A loop tyrosine lies at the heart of this site on an adhesin-like protein from Methanobrevibacter. Around it are a glycine-proline stretch, strands bearing nonpolar side chains, and a scattering of amides and acids.

The target sequence is: MLISVSCIWAADKVIYYENDTLIQYDSLNFTIPHGYGPLNSSQNETTVVFINEKNETINITVGDKLAKGNHTMFGSHTGYLNKTNSTFTFSYVDSGKNVTVSARSQPIILKVLEG

The starting design, a helical minibinder of 71 residues, is: SLRERYEKVVKRLEEVIEKGKKNPKAKRNVRIAKIFLQFFKANEGKLSEEYAKVLLEEAQKAIKQVEAALQ

In silico complex, binder last:
């Protein structure tokens, strides 16, 4: 006999996928790592947000000005990397569009860019 | 059933995206709805029941926000 009383509350913000998810945003492809799912949030017109069970976010912005940062390479992309308040931000141009990805770690950003 | 709810929400996502795709007042809300639709299609049959319920609730909020933007 199984008794599960608190599962509803534990699942309120928990988004869990077994696999990474390939998405298309503004004609560009991004890979959303396992454990993150879309969040219905933010009034920012150019940003989509993904969240995991720990309330950590991935933000993907297309069309805004490039963010400032240290000029560097991330995978096959050259762009600008910055860290503010424990959040990493990588900003680059893809197919003539300005892209900015932020996440809690650089490996997460690298995964997103594999799309 | 969960499958019926899933199918209903996918249908509603498609409907509100179509209604709002050319309306600038709903541009952001339609973008969010499209992301949810992509997630549902990519992960059909691959989600636990508990997880699918959470995702369905968030998608229903996204649907309502498109509808509100179109008023």
């Amino acid at each position: 006999m199984l008794i599960s009383v608190s599962c509803i509350w534990a699942a309120d913000k928990v988004i869990y996928y077994e696999n990474d998810t390939l998405i298309q945003y503004d004609s560009l492809n991004f890979t959303i790592p396992h454990g993150y799912g879309p969040l219905n949030s933010s009034q920012n017109e150019t940003t989509v947000v993904f969240i995991n069970e720990k309330n950590e976010t991935i933000n993907i912005t297309v069309g805004d000005k490039l963010a400032k940062g240290n000029h560097t390479m991330f995978g096959s992309h050259t762009g600008y990397l910055n860290k503010t308040n424990s959040t990493f931000t990588f900003s680059y141009v893809d197919s003539g569009k300005n892209v900015t990805v932020s996440a809690r770690s650089q490996p997460i950003i690298l995964k997103v860019l594999e799309g | 059933s969960l499958r019926e709810r899933y199918e209903k929400v996918v249908k509603r996502l498609e409907e509100v995206i179509e209604k709002g795709k050319k309306n600038p007042k709903a541009k952001r809300n339609v973008r969010i709805a499209k992301i949810f639709l992509q997630f549902f299609k990519a992960n059909e049959g691959k989600l636990s029941e508990e997880y699918a319920k959470v995702l369905l609730e968030e998608a229903q909020k996204a649907i309502k926000q498109v509808e509100a933007a179109l008023q």

That tyrosine, Tyr17, meets the binder's Phe39, Asn43, Leu47, Tyr51 and Leu55. The binder's second helix crosses the target's strands near Ile23 and Phe50, while its third runs along the loops carrying target Ile15 and Asn40. All structures and shifts in binding described here are computer predictions rather than experimental observations. Each mutant is made from, and compared with, the best design so far, called the reference.

Glutamine in place of Phe36, in the binder's second helix, leaves predicted affinity about the same. The ring's packing against target Pro38 and Asn40 gives way to a hydrogen bond with Asn40, and the binder shifts. Polar and nonpolar contacts may be a fair exchange here. The starting design remains the reference.

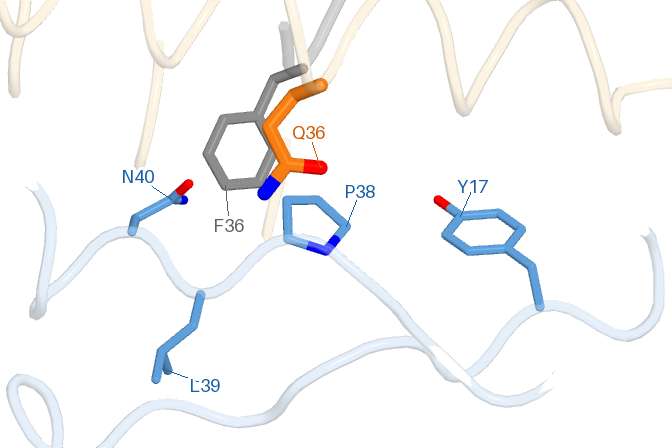
Glutamine (orange) in place of binder Phe36 (gray), with target Tyr17, Pro38, Leu39 and Asn40 (blue). Throughout, dashed lines are the polar contacts of just the one model drawn; the text goes by what most predictions agree on, which may be fewer bonds.

Leucine in place of Ala52, in the third helix, is predicted to boost binding. Neither residue keeps contact with the target, so the effect may be indirect, perhaps through packing within the binder. Binder Phe36 gains target Leu39, but other contacts lapse, including those of Phe39 with target Ile23 and Ile32. This mutant becomes the reference.

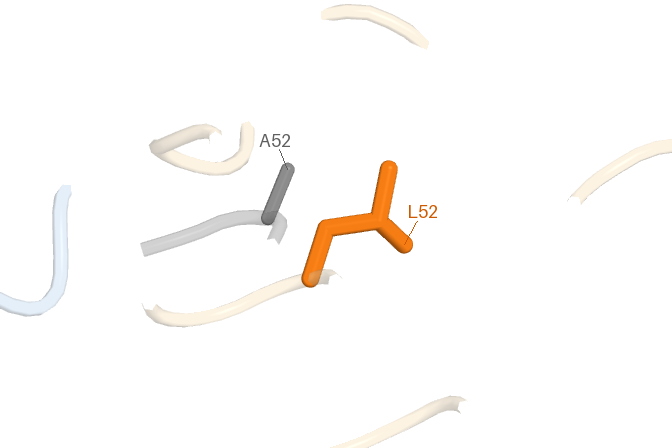
Leucine in place of binder Ala52, with no target residue near enough to draw.

Threonine in place of Ala42, in the second helix, is expected to hurt binding greatly. Alanine only grazes target Thr21, whereas threonine rests against it, and binder Ser48 loses target Tyr16. The branched side chain may crowd this spot or sit poorly in the helix.

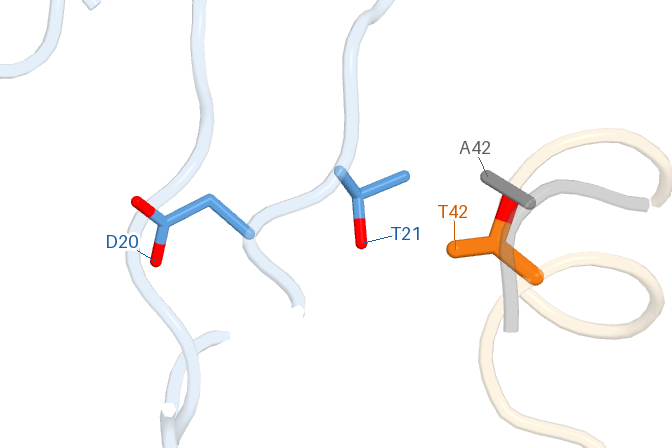
Threonine in place of binder Ala42, beside target Asp20 and Thr21.

A mutant with methionine in place of Gln38, isoleucine in place of Val54 and methionine in place of Gln65 is predicted to bind far worse. In the second helix, Gln38 lies against target Ile23 and Gln24 and hydrogen-bonds to the latter's backbone; methionine lacks the amide and hardly reaches either. In the third helix, position 54 loses target Trp9, while position 65 stays at the fringe of target Asn40. The missing hydrogen bond is a plausible cause, though the changes cannot be separated.

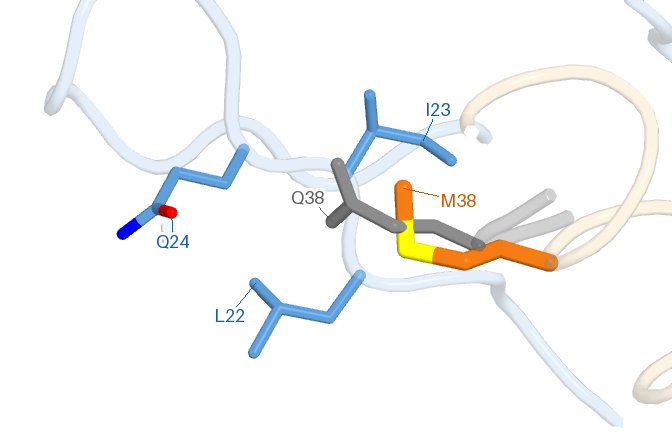
Methionine in place of binder Gln38, with target Leu22, Ile23 and Gln24.

With leucine in place of Asn43, late in the second helix, predicted affinity is much lower. A hydrogen bond to target Thr21 is traded for packing against target Tyr17. Although binder Phe39 also gains nonpolar contacts, these apparently cannot make up for the polar link.

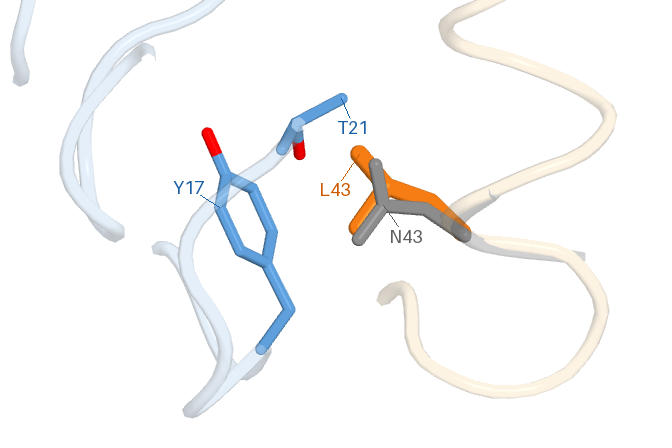
Leucine in place of binder Asn43, near target Tyr17 and Thr21.

Leucine in place of Phe39, in the second helix, is predicted to diminish binding sharply. The phenyl ring lies among target Tyr17, Thr21, Gly37 and Pro38, whereas the mutant cannot be placed reliably on the target. Nonpolar character alone seems insufficient without the breadth of a flat ring.

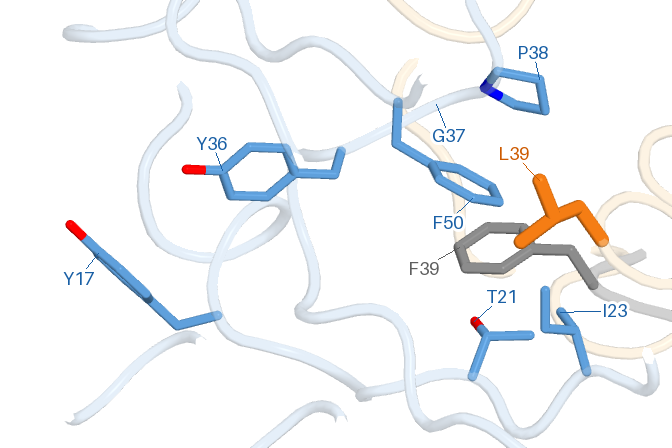
Leucine in place of binder Phe39, among target Tyr17, Thr21, Ile23, Pro38 and Phe50.

For isoleucine in place of Tyr51, in the third helix, the predicted effect is negative. Tyrosine leans on target Tyr17 and hydrogen-bonds to the backbone of target Gly37. Isoleucine touches target Ile15 instead, and its shorter reach and lack of a polar tip probably explain the cost.

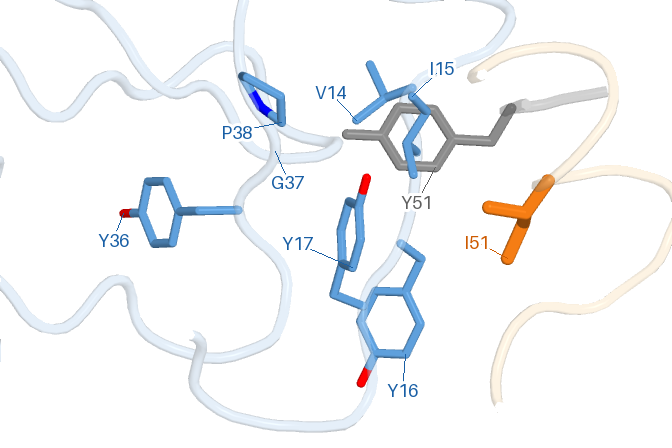
Isoleucine in place of binder Tyr51, with target Ile15, Tyr16, Tyr17 and Gly37.

Tryptophan in place of Gln38 is expected to hurt binding severely. No dependable bound arrangement emerges, so the new contacts are unknown. The bulky indole may not fit where glutamine approaches the target strand and bonds to the Gln24 backbone.

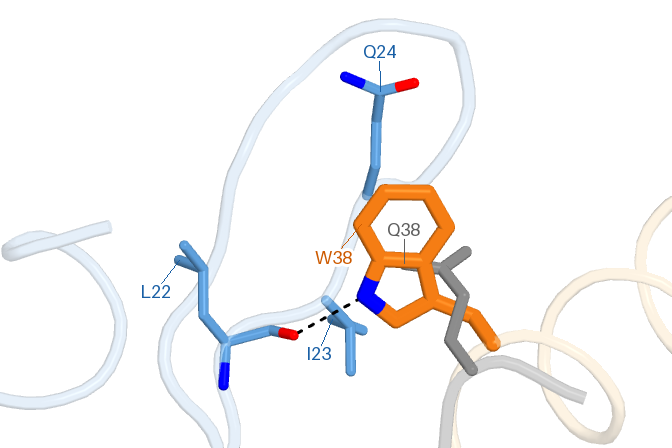
Tryptophan in place of binder Gln38, beside target Leu22, Ile23 and Gln24.

With lysine in place of Gln38, the design is predicted to bind far worse, and its position on the target is again uncertain. Lysine is slender and can donate hydrogen bonds, which suggests that the strand at target Gln24 calls more specifically for a neutral amide of glutamine's length.

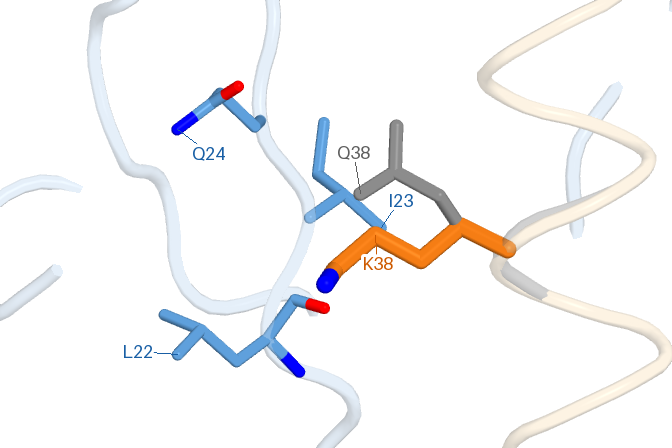
Lysine in place of binder Gln38, laid onto the reference pose with target Leu22, Ile23 and Gln24.

Glutamine in place of Glu58, in the third helix, is expected to help binding. Both residues hydrogen-bond to the backbone of target Asn40, so the contacts alone do not explain the gain. A neutral amide may be easier than a carboxylate to withdraw from water. The change is carried into a new reference.

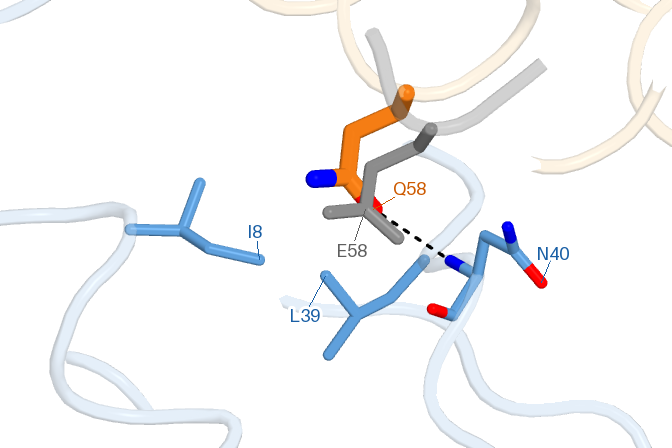
Glutamine in place of binder Glu58, near target Ile8, Leu39 and Asn40.

Combining leucine in place of Ile35, tyrosine in place of Phe36 and histidine in place of Tyr51 makes predicted affinity much lower. Position 35, in the second helix, moves from target Phe50 to Val48, and the new tyrosine adds a hydrogen bond to target Asn40. Histidine gives up target Tyr17 and Gly37 for Ile15. The binder shifts and its Gln58 loses the bond to the Asn40 backbone, but no single change can be blamed.

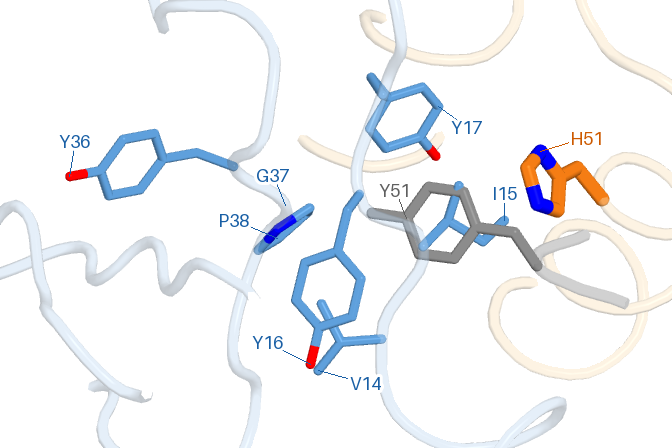
Histidine in place of binder Tyr51, with target Ile15, Tyr16, Tyr17 and Gly37.

Phenylalanine in place of Gln58 is predicted to diminish binding. The ring finds target Ile8 and Leu39, but the hydrogen bonds from binder positions 58 and 65 to target Asn40 disappear. Polar contact seems worth more here than added nonpolar surface.

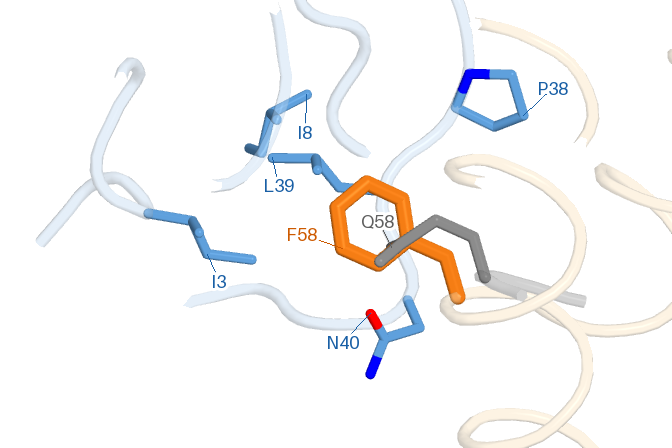
Phenylalanine in place of binder Gln58, near target Ile8, Leu39 and Asn40.

Tyrosine in place of Phe36, on its own, has an essentially neutral predicted effect. The binder shifts, and the ring stays against target Pro38 and Asn40, gaining hydrogen bonds to their backbones while losing Leu39. Those bonds may merely repay the cost of taking a hydroxyl out of water. Phenylalanine stays.

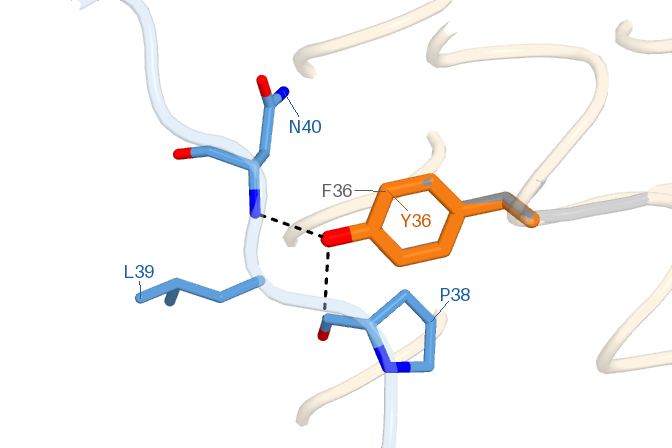
Tyrosine in place of binder Phe36, with the old binder laid onto the new pose beside target Pro38, Leu39 and Asn40.

A mutant with leucine in place of Phe40, arginine in place of Tyr51 and asparagine in place of Gln65 is predicted to bind better. Arginine leaves target Tyr17 and Gly37 to lie along Ile15 and Tyr16 and form a salt bridge with Glu18. Binder position 40, in the second helix, has no lasting target contact either way, and Asn65 only brushes target Asn40, to which glutamine was hydrogen-bonded. As the binder shifts, its Phe39 regains target Ile23 and Ile32, while its Gln58 releases the Asn40 backbone. The salt bridge is an appealing explanation, but no mutant isolates it. All three changes enter the reference.

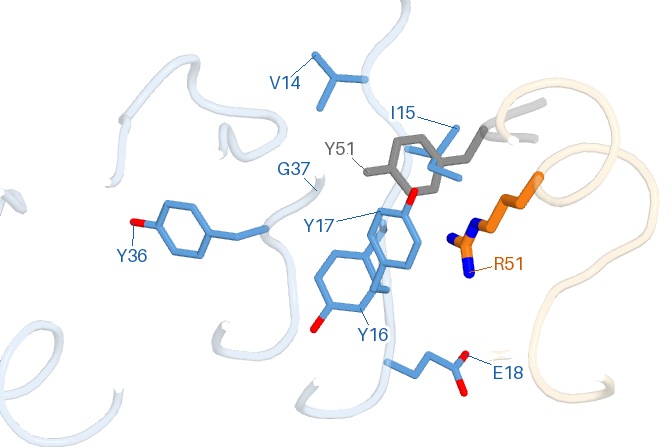
Arginine in place of binder Tyr51, with target Ile15, Tyr16, Tyr17 and Glu18.

With lysine in place of Arg31, serine in place of Phe39 and isoleucine in place of Leu47, the predicted effect is strongly negative. Lysine, in the second helix, keeps target Tyr25 and the bond to the Glu45 backbone but loses Val48. Serine retains only target Tyr17 from the ring's broad pocket, while binder Asn43 loses its bond to target Thr21 and loop position 47 leaves Tyr17. The emptied pocket is a likely contributor, though the other changes may share the cost.

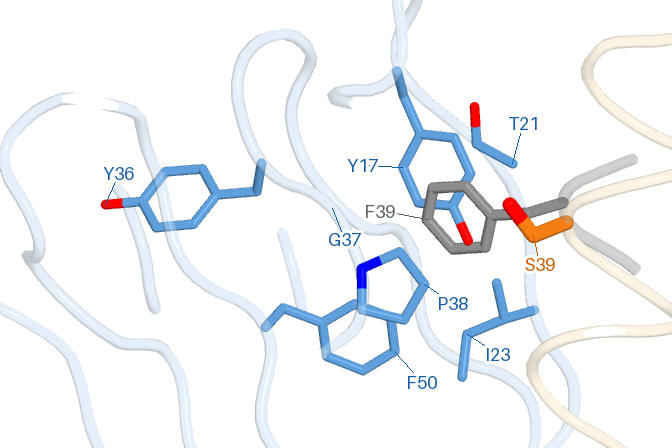
Serine in place of binder Phe39, among target Tyr17, Thr21, Ile23, Pro38 and Phe50.

Tyrosine in place of Phe36, now in the updated reference, is predicted to bind about equally well. It again exchanges contact with target Leu39 for hydrogen bonds to the Pro38 and Asn40 backbones, apparently an even trade, and is not kept.

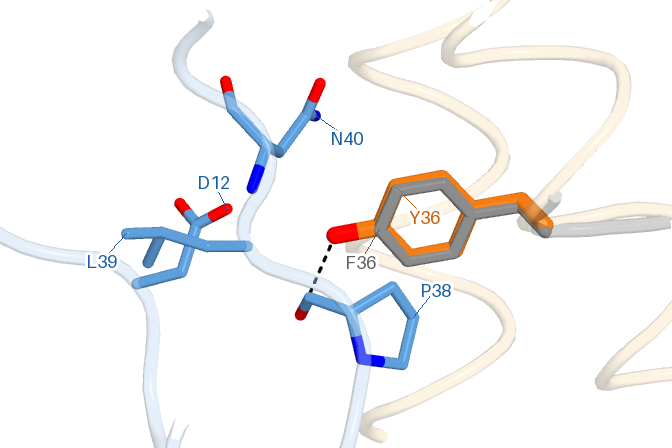
Tyrosine in place of binder Phe36, near target Asp12, Pro38, Leu39 and Asn40.

Together, tyrosine in place of Ile35, tryptophan in place of Val54 and serine in place of Leu55 are expected to hurt binding greatly. In the reference, Ile35 fits against target Pro38 and Phe50, Val54 meets target Lys13 and Ile15, and Leu55 skims the surface. The mutant yields no trustworthy complex, so crowding by the larger rings is only a possibility.

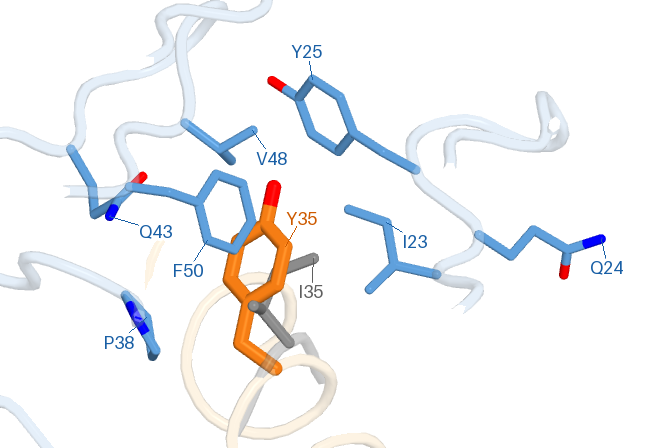
Tyrosine in place of binder Ile35, with target Tyr25, Pro38, Val48 and Phe50.

Tryptophan in place of Phe36 lowers predicted affinity. The indole keeps target Pro38 and hydrogen-bonds to Asn40, but no longer packs against Leu39 or Asn40. Binder Leu47 also loses target Tyr17, and Gln58 its bond to the backbone of target Lys13. A position that accepts glutamine and tyrosine may lack room for a double ring.

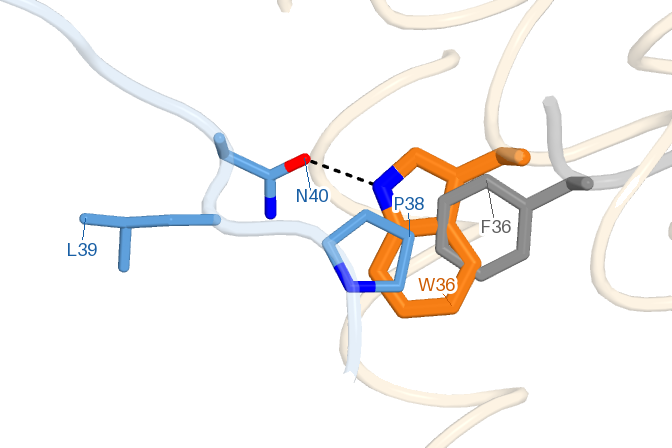
Tryptophan in place of binder Phe36, beside target Pro38, Leu39 and Asn40.

Isoleucine in place of Phe39 is predicted to diminish binding steeply. It touches target Tyr17 and Pro38 but loses Thr21, Ile23, Ile32, Gly37 and Phe50. As with leucine, a branched aliphatic side chain seems unable to span the pocket.

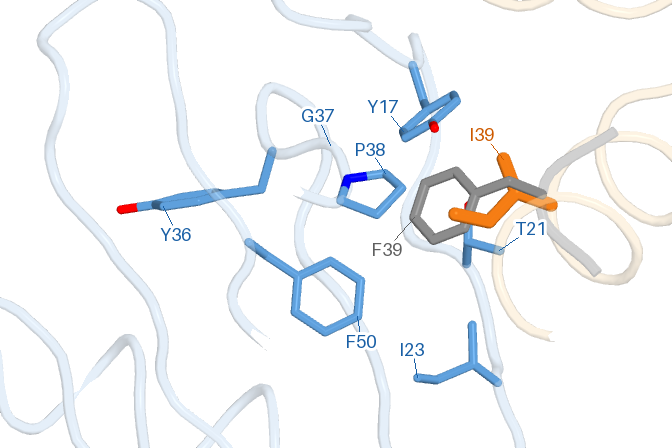
Isoleucine in place of binder Phe39, among target Tyr17, Thr21, Ile23, Pro38 and Phe50.

The best design overall carries leucine in place of both Phe40 and Ala52, arginine in place of Tyr51, glutamine in place of Glu58 and asparagine in place of Gln65. It is predicted to bind far better than the starting design, and its interface is modelled with confidence.

Its sequence is: SLRERYEKVVKRLEEVIEKGKKNPKAKRNVRIAKIFLQFLKANEGKLSEERLKVLLEQAQKAIKNVEAALQ

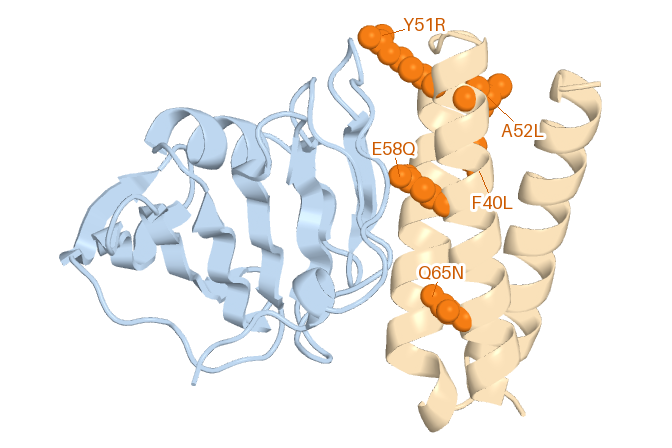
The final complex, with the target pale blue, the binder pale orange and side chains that differ from the start as orange spheres.

For this target, the predictions favor a binder centred on Phe39, whose ring spans the pocket between target Tyr17, Pro38 and Phe50. Neutral amides flank it: Gln38 for the backbone of target Gln24, and Asn43 for target Thr21. Binder Arg31 and Ile35 extend the interface across the strands, though neither is tested alone. Binder position 36 accepts phenylalanine, tyrosine or glutamine. On the third helix, the favored residues are glutamine at 58, leucine at 52 away from the interface, and a long side chain with a polar tip at 51, where arginine, introduced alongside Leu40 and Asn65, reaches target Glu18.

The predictions argue against aliphatic residues at binder position 39, replacing the amides at 38 and 43, and placing threonine at 42, tryptophan at 36, isoleucine at 51 or phenylalanine at 58. Around the central ring, they generally favor keeping a hydrogen bond over trading it for more nonpolar contact.